A lone tyrosine stands among the valines and leucines of the site on perlucin-like protein (montium subgroup) considered here. The site consists mostly of strands and loops, and the sequence shown may be just one domain of the protein.

Target sequence: MFRVCSLLVVLLSLSYLSEASKDSYKLVNVTSKYLLHNGNSLYYIDERSENWYVARKSCESMGFNLISFETIEEFNAINRFMDATGATKGYWTSGTDFIHLGHHAWFPNGISVPSELWGVSQPDNKNGQEHCDSFRYRGTYKMNDEPCTVKYFYVCELNLTP

The binder is a 75-residue minibinder with three helices.

Starting sequence: MSLEEEAEEAARELEELAKTHPDPPLAKLISELLEQVSMPESETGLSEADRRALLSFLQRLIARIAREQAERARR

The two are predicted to dock like this:
């Protein structure tokens, strides 16, 4: 009950967030789950906990992919929007080292995850079991590698070219 | 045409595509977002400029689906 009311307040507050951002990066909140960026990218935030494999299949079934962060500006904008959620679980991204162990890249395009997105000393492949990449554990603006079987929330992304 | 009329036209195009090449999750998504385009700013908080940007995105997505379906049909 209380969390449903908080989500409605998030919808109303996003007009203030878009006004506060003076840069060219526009993030339009269409609903509590869908964000449009600059008329070309649609983000879908799913807060049903799934392992990385199911999360990936879920995004793909809609014609999306798990999110990749091409720029620090995109990463920060998504994180600022999500500050209002209050969630403490992490969110899955498309990052993984399945193709080359120890080399984290966005799936499927293969571009390396930018080093500035990682927390200090990350990725650490704890116990040799962490091959999938999440962000926002406990609301932090950091990526981390995790066991792919952990059930986390996730963000899907669909990009259109002109 | 008004935003509402343009959204209704996009919805009709989507319905025609779904009859031959159904993609229920994506079609449901597009329909939900087209409803947001049709609603006034007082209901959604979306400015007219944001609604037009969303409509443009959705029209391009529908066009991409139509092209992909046409390519499959030629095989």
């Amino acid at each position: 009950m209380f969390r449903v009311c908080s989500l409605l307040v998030v919808l109303l507050s996003l007009s203030y967030l878009s006004e506060a951002s003076k840069d060219s990066y526009k993030l339009v909140n269409v609903t509590s789950k869908y964000l449009l960026h600059n008329g070309n990218s649609l983000y879908y935030i799913d807060e049903r906990s799934e392992n990385w494999y199911v999360a990936r299949k879920s995004c793909e079934s809609m014609g999306f992919n798990l999110i990749s962060f091409e720029t620090i500006e995109e990463f920060n904008a998504i994180n600022r929007f999500m500050d209002a959620t209050g969630a403490t679980k992490g969110y899955w991204t498309s990052g993984t080292d399945f193709i080359h162990l120890g080399h984290h890249a966005w799936f499927p395009n293969g571009i390396s995850v930018p080093s500035e997105l990682w927390g200090v000393s990350q990725p650490d492949n704890k116990n040799g079991q962490e091959h999938c990449d999440s962000f926002r554990y406990r609301g932090t603006y950091k990526m981390n590698d995790e066991p792919c079987t952990v059930k986390y929330f996730y963000v899907c992304e669909l990009n259109l070219t002109p | 045409m008004s935003l509402e009329e343009e959204a209704e036209e996009a919805a009709r195009e989507l319905e025609e595509l779904a009859k031959t090449h159904p993609d229920p999750p994506l079609a449901k998504l597009i329909s939900e977002l087209l409803e947001q385009v049709s609603m006034p700013e007082s209901e959604t908080g979306l400015s007219e400029a944001d609604r037009r940007a969303l409509l443009s995105f959705l029209q391009r997505l529908i066009a991409r689906i139509a092209r992909e379906q046409a390519e499959r049909a030629r095989r």

All the complexes here are computer models, and every outcome is a prediction drawn from them rather than a measurement. Each variant is made from the best design so far and compared with it.

## Variant 1: positions 25 and 50

Problem: What happens with P25->D in a binder loop and D50->N in helix 3?

Solution: The variant is predicted to bind far worse. Binder P25 only grazes target S61 and M62, while D50 rests against target V28. The variant has no reliable pose, so its contacts are unknown. Losing the proline's rigidity or the aspartate's charge could each matter. The starting design stays.

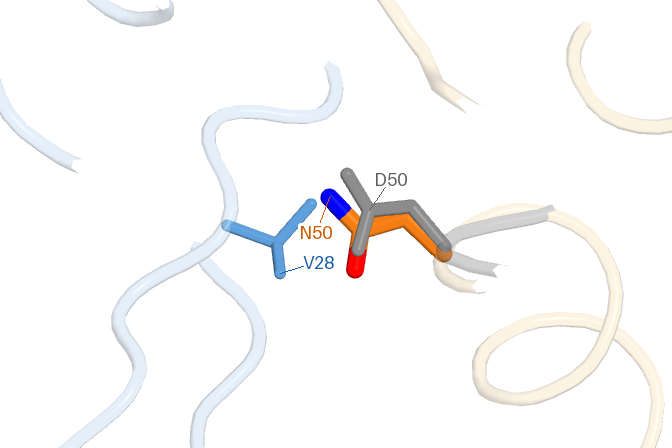
D50->N near target V28, with the variant laid onto the earlier pose, the old side chain gray, the new one orange and target residues blue. Only one of the repeated predictions is pictured each time, with dashes for its possible hydrogen bonds; only those that persist from model to model count as bonds in the text.

## Variant 2: positions 57 and 61

Problem: How do F57->S and L61->I, both in helix 3, affect the binder?

Solution: Computed binding drops sharply. The F57 ring lies against target L36, N40, S41, L42, L158 and L160, whereas serine merely brushes L36, G39 and L160. I61 keeps target L158 but gives up L160. The pose shifts, and binder L54 loses target L36. A largely hydrophobic patch is probably left underfilled.

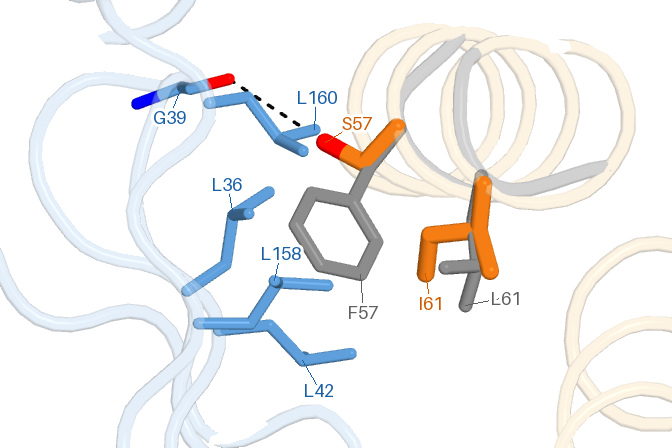
F57->S and L61->I near target L36, L42, L158 and L160, with the old binder laid onto the new pose.

## Variant 3: positions 26 and 57

Problem: What follows from L26->M in the loop together with F57->H?

Solution: The predicted effect is strongly negative. Binder L26 lightly touches target M62 and F64, and no dependable pose emerges to show where methionine goes. Histidine keeps a ring at 57, but a smaller, more polar one, which may suit the target's leucines poorly.

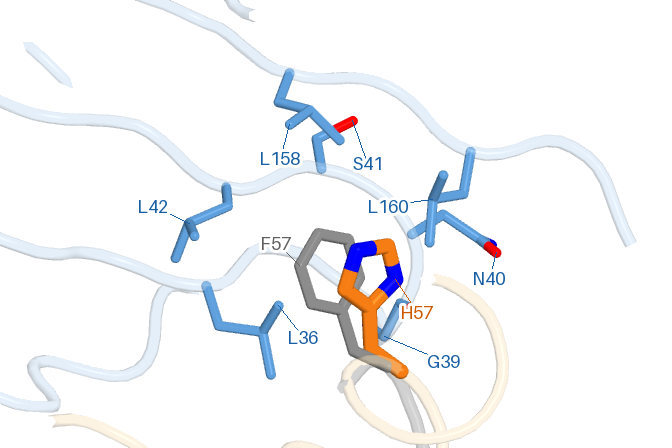
F57->H near target L36, L42, L158 and L160, with the variant laid onto the earlier pose.

## Variant 4: positions 32 and 46

Problem: Does the binder gain or lose from E32->A in helix 2 and L46->F in the following loop?

Solution: It is predicted to bind worse. A32 loses the glutamate's faint contact with target Y34, and F46 trades the leucine's partner, target V30, for K26, L27 and V28. In the shifted pose, binder R64 gains a hydrogen bond to the target N159 backbone, but L33 leaves target Y34 and Q36 leaves target V30 and T31. The new contacts apparently do not make up for loosening helix 2.

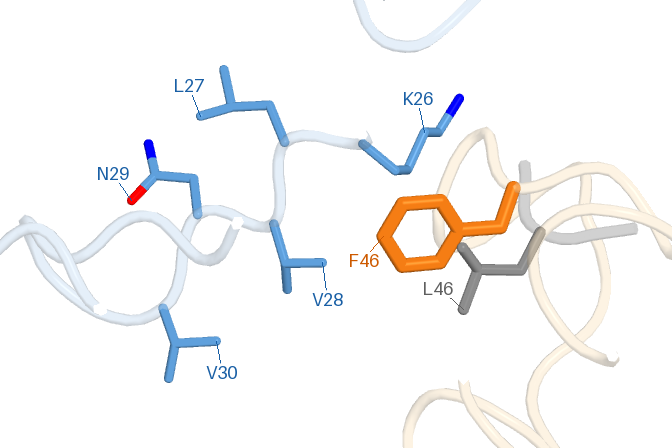
L46->F beside target K26, L27, V28 and V30.

## Variant 5: positions 29 and 54

Problem: What do L29->K in helix 2 and L54->Y in helix 3 do?

Solution: They are expected to hurt considerably. Binder L29 nestles against target Y34 and F64, while lysine meets M62 instead. Y54 keeps the leucine's partners, target V30 and L36, though binder Q36 loses V30. A charge in place of hydrophobic contact with two rings is a plausible cause, but the bulkier tyrosine may share the blame.

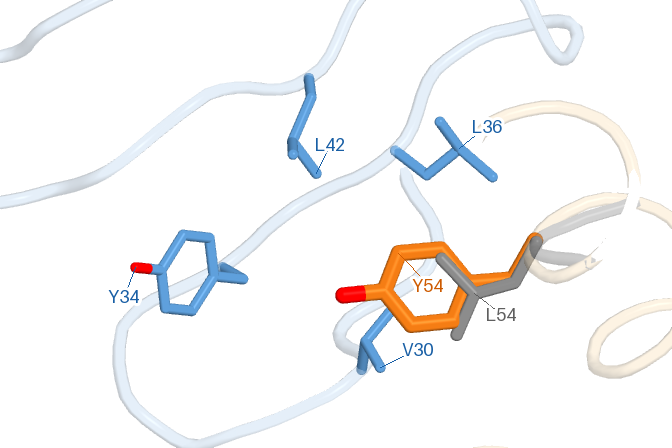
L54->Y among target V30, Y34, L36 and L42.

## Variant 6: positions 46 and 57

Problem: How does the design fare with L46->D and F57->G?

Solution: Computed binding falls steeply, and the model cannot place the binder with confidence. Aspartate brings a charge where leucine meets target V30, and glycine removes the whole side chain from the target's leucine patch. Both plausibly sacrifice the burial of nonpolar surface.

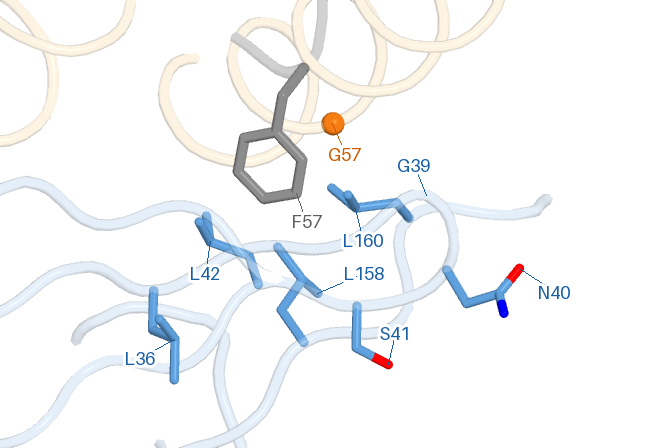
F57->G with target L36, L42, L158 and L160.

## Variant 7: positions 36 and 50

Problem: What is the effect of Q36->M in helix 2 combined with D50->E?

Solution: The pair is predicted to impair binding. Binder Q36 lies against target V30 and T31, but methionine only skims L35 and L42. Position 50 moves from target V28 to L160. The binder adopts a different pose altogether, so keeping the negative charge at 50 does not by itself preserve the arrangement.

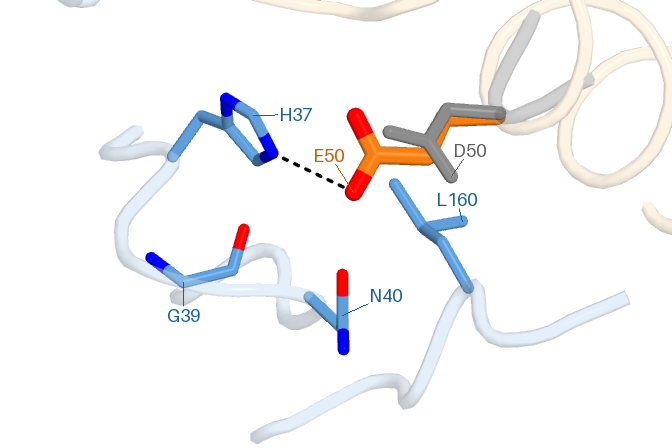
D50->E near target H37, N40 and L160, with the old binder laid onto the new pose.

## Variant 8: positions 29 and 36

Problem: How does helix 2 respond to L29->D and Q36->Y?

Solution: The variant is predicted to bind much worse, with no trustworthy pose. Aspartate is a poor chemical match for target Y34 and F64, the rings that leucine touches. Tyrosine may also be too large for the space beside target V30 and T31.

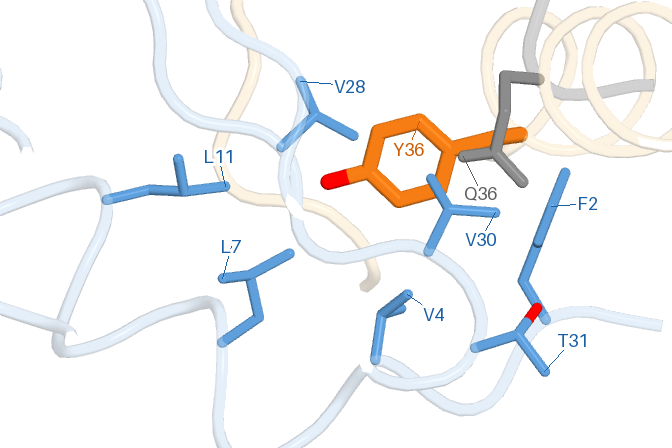
Q36->Y with target residues including V28, V30 and T31.

## Variant 9: positions 33 and 50

Problem: What comes of L33->Y in helix 2 alongside D50->L?

Solution: The predicted effect is large and negative. Binder L33 originally contacts target Y34, and D50 target V28. Ring against ring and leucine against valine sound reasonable, yet no convincing pose appears, and the old contacts do not explain why.

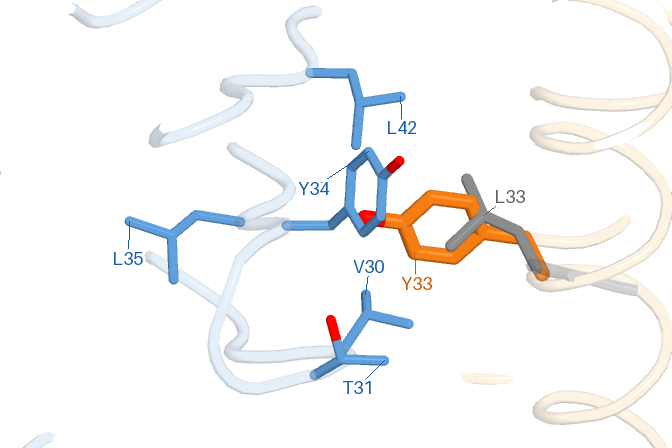
L33->Y near target V30, Y34 and L42, with the variant laid onto the earlier pose.

## Variant 10: positions 36 and 57

Problem: Where do Q36->L and F57->D take the design?

Solution: Computed binding goes far down, and the binder's placement is uncertain. Leucine removes the glutamine's polar tip near target V30 and T31. Aspartate at 57 would have to shed water to sit among target L36, L42, L158 and L160, which makes it the likelier liability.

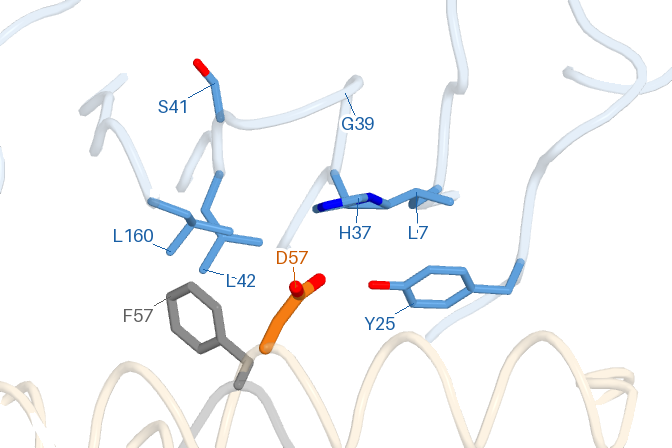
F57->D with target residues including H37, L42 and L160.

## Variant 11: positions 33 and 57

Problem: What do two beta-branched replacements, L33->V and F57->T, bring?

Solution: They are predicted to impair binding severely. Position 33 moves from target Y34 to L35. T57 touches target H37 and L42 and hydrogen-bonds to H37 and the G39 backbone. As the pose shifts, binder D50 gains a salt bridge with target K26, and L54 reaches target H37. However, binder L29, Q36 and L46 lose target Y34, T31 and V30, respectively. New polar bonds seem a poor trade for the ring's broad contact.

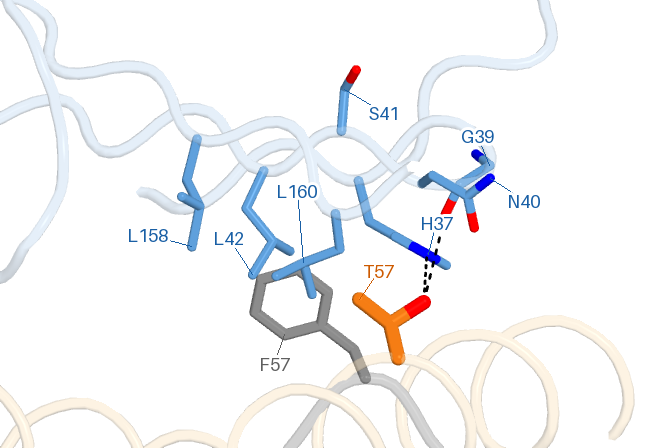
F57->T among target H37, G39 and L42.

## Variant 12: positions 53 and 57

Problem: How does helix 3 take A53->R and F57->I?

Solution: The variant is expected to bind far worse and finds no reliable pose. Binder A53 just brushes target L36, and arginine adds length and positive charge there. Isoleucine keeps 57 hydrophobic but lacks the ring's flat face, so shape may matter as well.

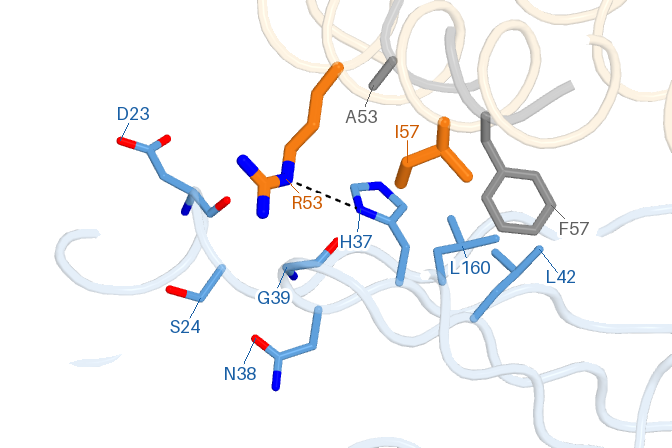
F57->I and A53->R with target residues including H37, N38, L42 and L160.

## Variant 13: positions 46 and 50

Problem: What happens when L46->F is paired with D50->L?

Solution: The pair is expected to hurt badly, and the pose is unresolved. The original residues touch target V30 and V28, respectively, and extra hydrophobic bulk beside these valines brings no predicted benefit. Both replacements also appear in earlier losing variants, though never alone.

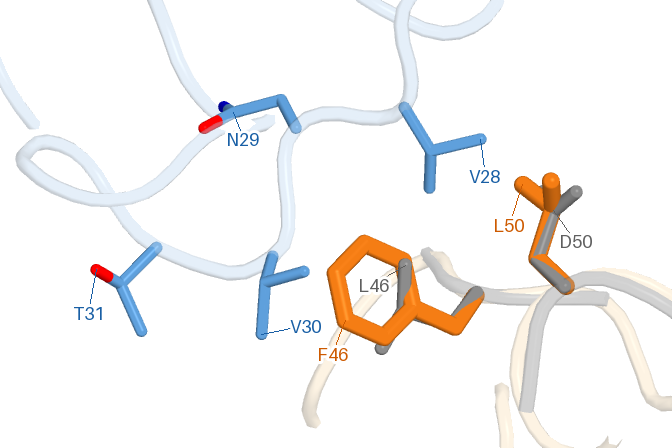
D50->L and L46->F near target V28 and V30, with the variant laid onto the earlier pose.

## Variant 14: positions 14 and 26

Problem: What do L14->F in helix 1 and L26->Y in the loop do?

Solution: The variant is predicted to bind better. Neither residue at 14 makes lasting contact with the target. Where L26 only grazes target M62 and F64, tyrosine lies against G63, F64 and L158 and hydrogen-bonds to the G63 backbone. Binder L29 gains target L42 and F57 gains target G39, while L33 loses target Y34.

A ring that covers nonpolar surface and also offers a hydrogen bond is the likely source of the gain, although an indirect effect of F14 remains possible. Both replacements are carried forward into the best design so far.

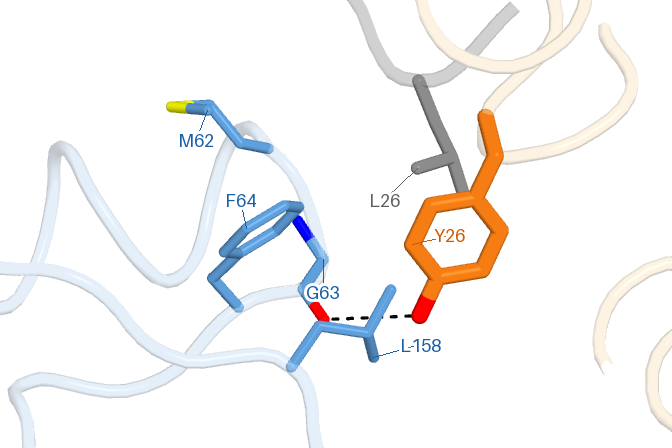
L26->Y beside target M62, G63, F64 and L158.

## Variant 15: positions 57 and 61

Problem: How does this design respond to F57->M and L61->Q?

Solution: Computed binding goes down a long way, leaving no dependable pose. Flexible methionine may not fill the broad target patch that the ring covers, and glutamine puts a polar group where leucine meets target L158 and L160. Neither replacement is kept.

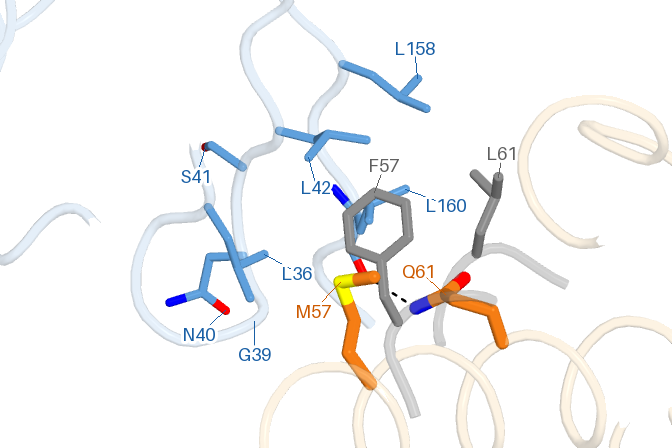
F57->M and L61->Q with target L36, L42, L158 and L160.

## Variant 16: positions 61 and 64

Problem: What results from L61->G and R64->W in helix 3?

Solution: The predicted effect is strongly negative. G61 loses target L158 and scarcely reaches L160. R64 lies along target L160, but tryptophan makes no stable contact, and binder L33 loses a contact with target L42. The large ring seems unable to replace the lost cover, and glycine may also weaken the helix.

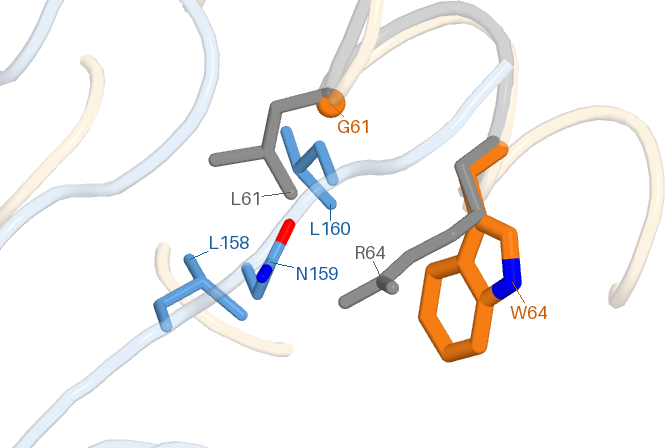
L61->G and R64->W near target L158, N159 and L160.

## Variant 17: positions 36 and 53

Problem: How does the design fare with Q36->V and A53->D?

Solution: The pair is predicted to improve binding. Valine touches target V30 and T31 more lightly than glutamine does. Aspartate settles against target N38, whereas alanine only skims L36 and G39. A short polar side chain plausibly suits this polar loop, but the contacts do not establish which replacement helps. Both are kept.

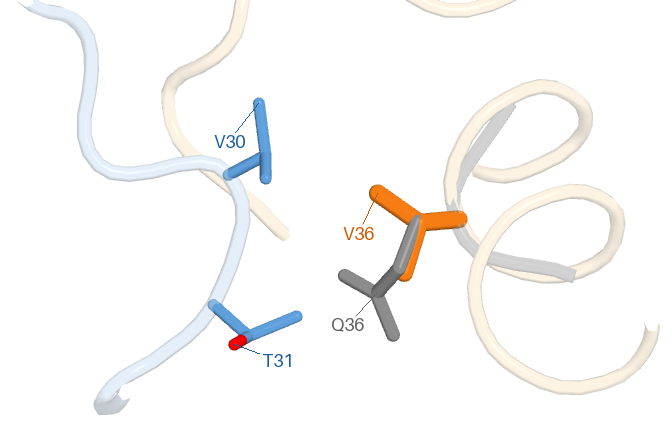
Q36->V beside target V30 and T31.

## What the predictions favor

Variant 17 is the best design overall, carrying L14->F, L26->Y, Q36->V and A53->D. It is predicted to bind far better than the starting design, with a confidently modelled interface.

Final sequence: MSLEEEAEEAAREFEELAKTHPDPPYAKLISELLEVVSMPESETGLSEADRRDLLSFLQRLIARIAREQAERARR

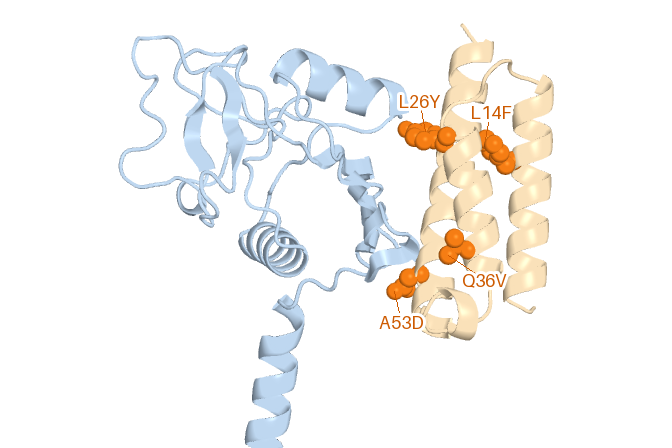
The whole final complex, with the target pale blue, the binder pale orange and side chains that differ from the start as orange spheres.

The predictions favor a hydrophobic center built on binder F57, whose ring covers target L36, L42, L158, L160 and the G39 to S41 stretch. Leucines surround it: binder L29 against target Y34, L42 and F64, L46 against V30, L54 against V30 and L36, and L61 against L158 and L160.

At the rim they favor side chains with polar groups. Binder Y26 hydrogen-bonds to the target G63 backbone, and R60 to target N40 and the G39 backbone. Binder D53 meets target N38, and D50 touches target V28 and forms a salt bridge with target K26 in the final model. Position 36 accepts a compact valine.

The predictions argue against replacing binder F57 or D50, putting charge at 29, shrinking 61 or making it polar, and adding bulk at 33, 46 or 54. Because every variant carries two replacements, these warnings are inferences, best supported at 57, where every alternative tried comes with a large predicted loss.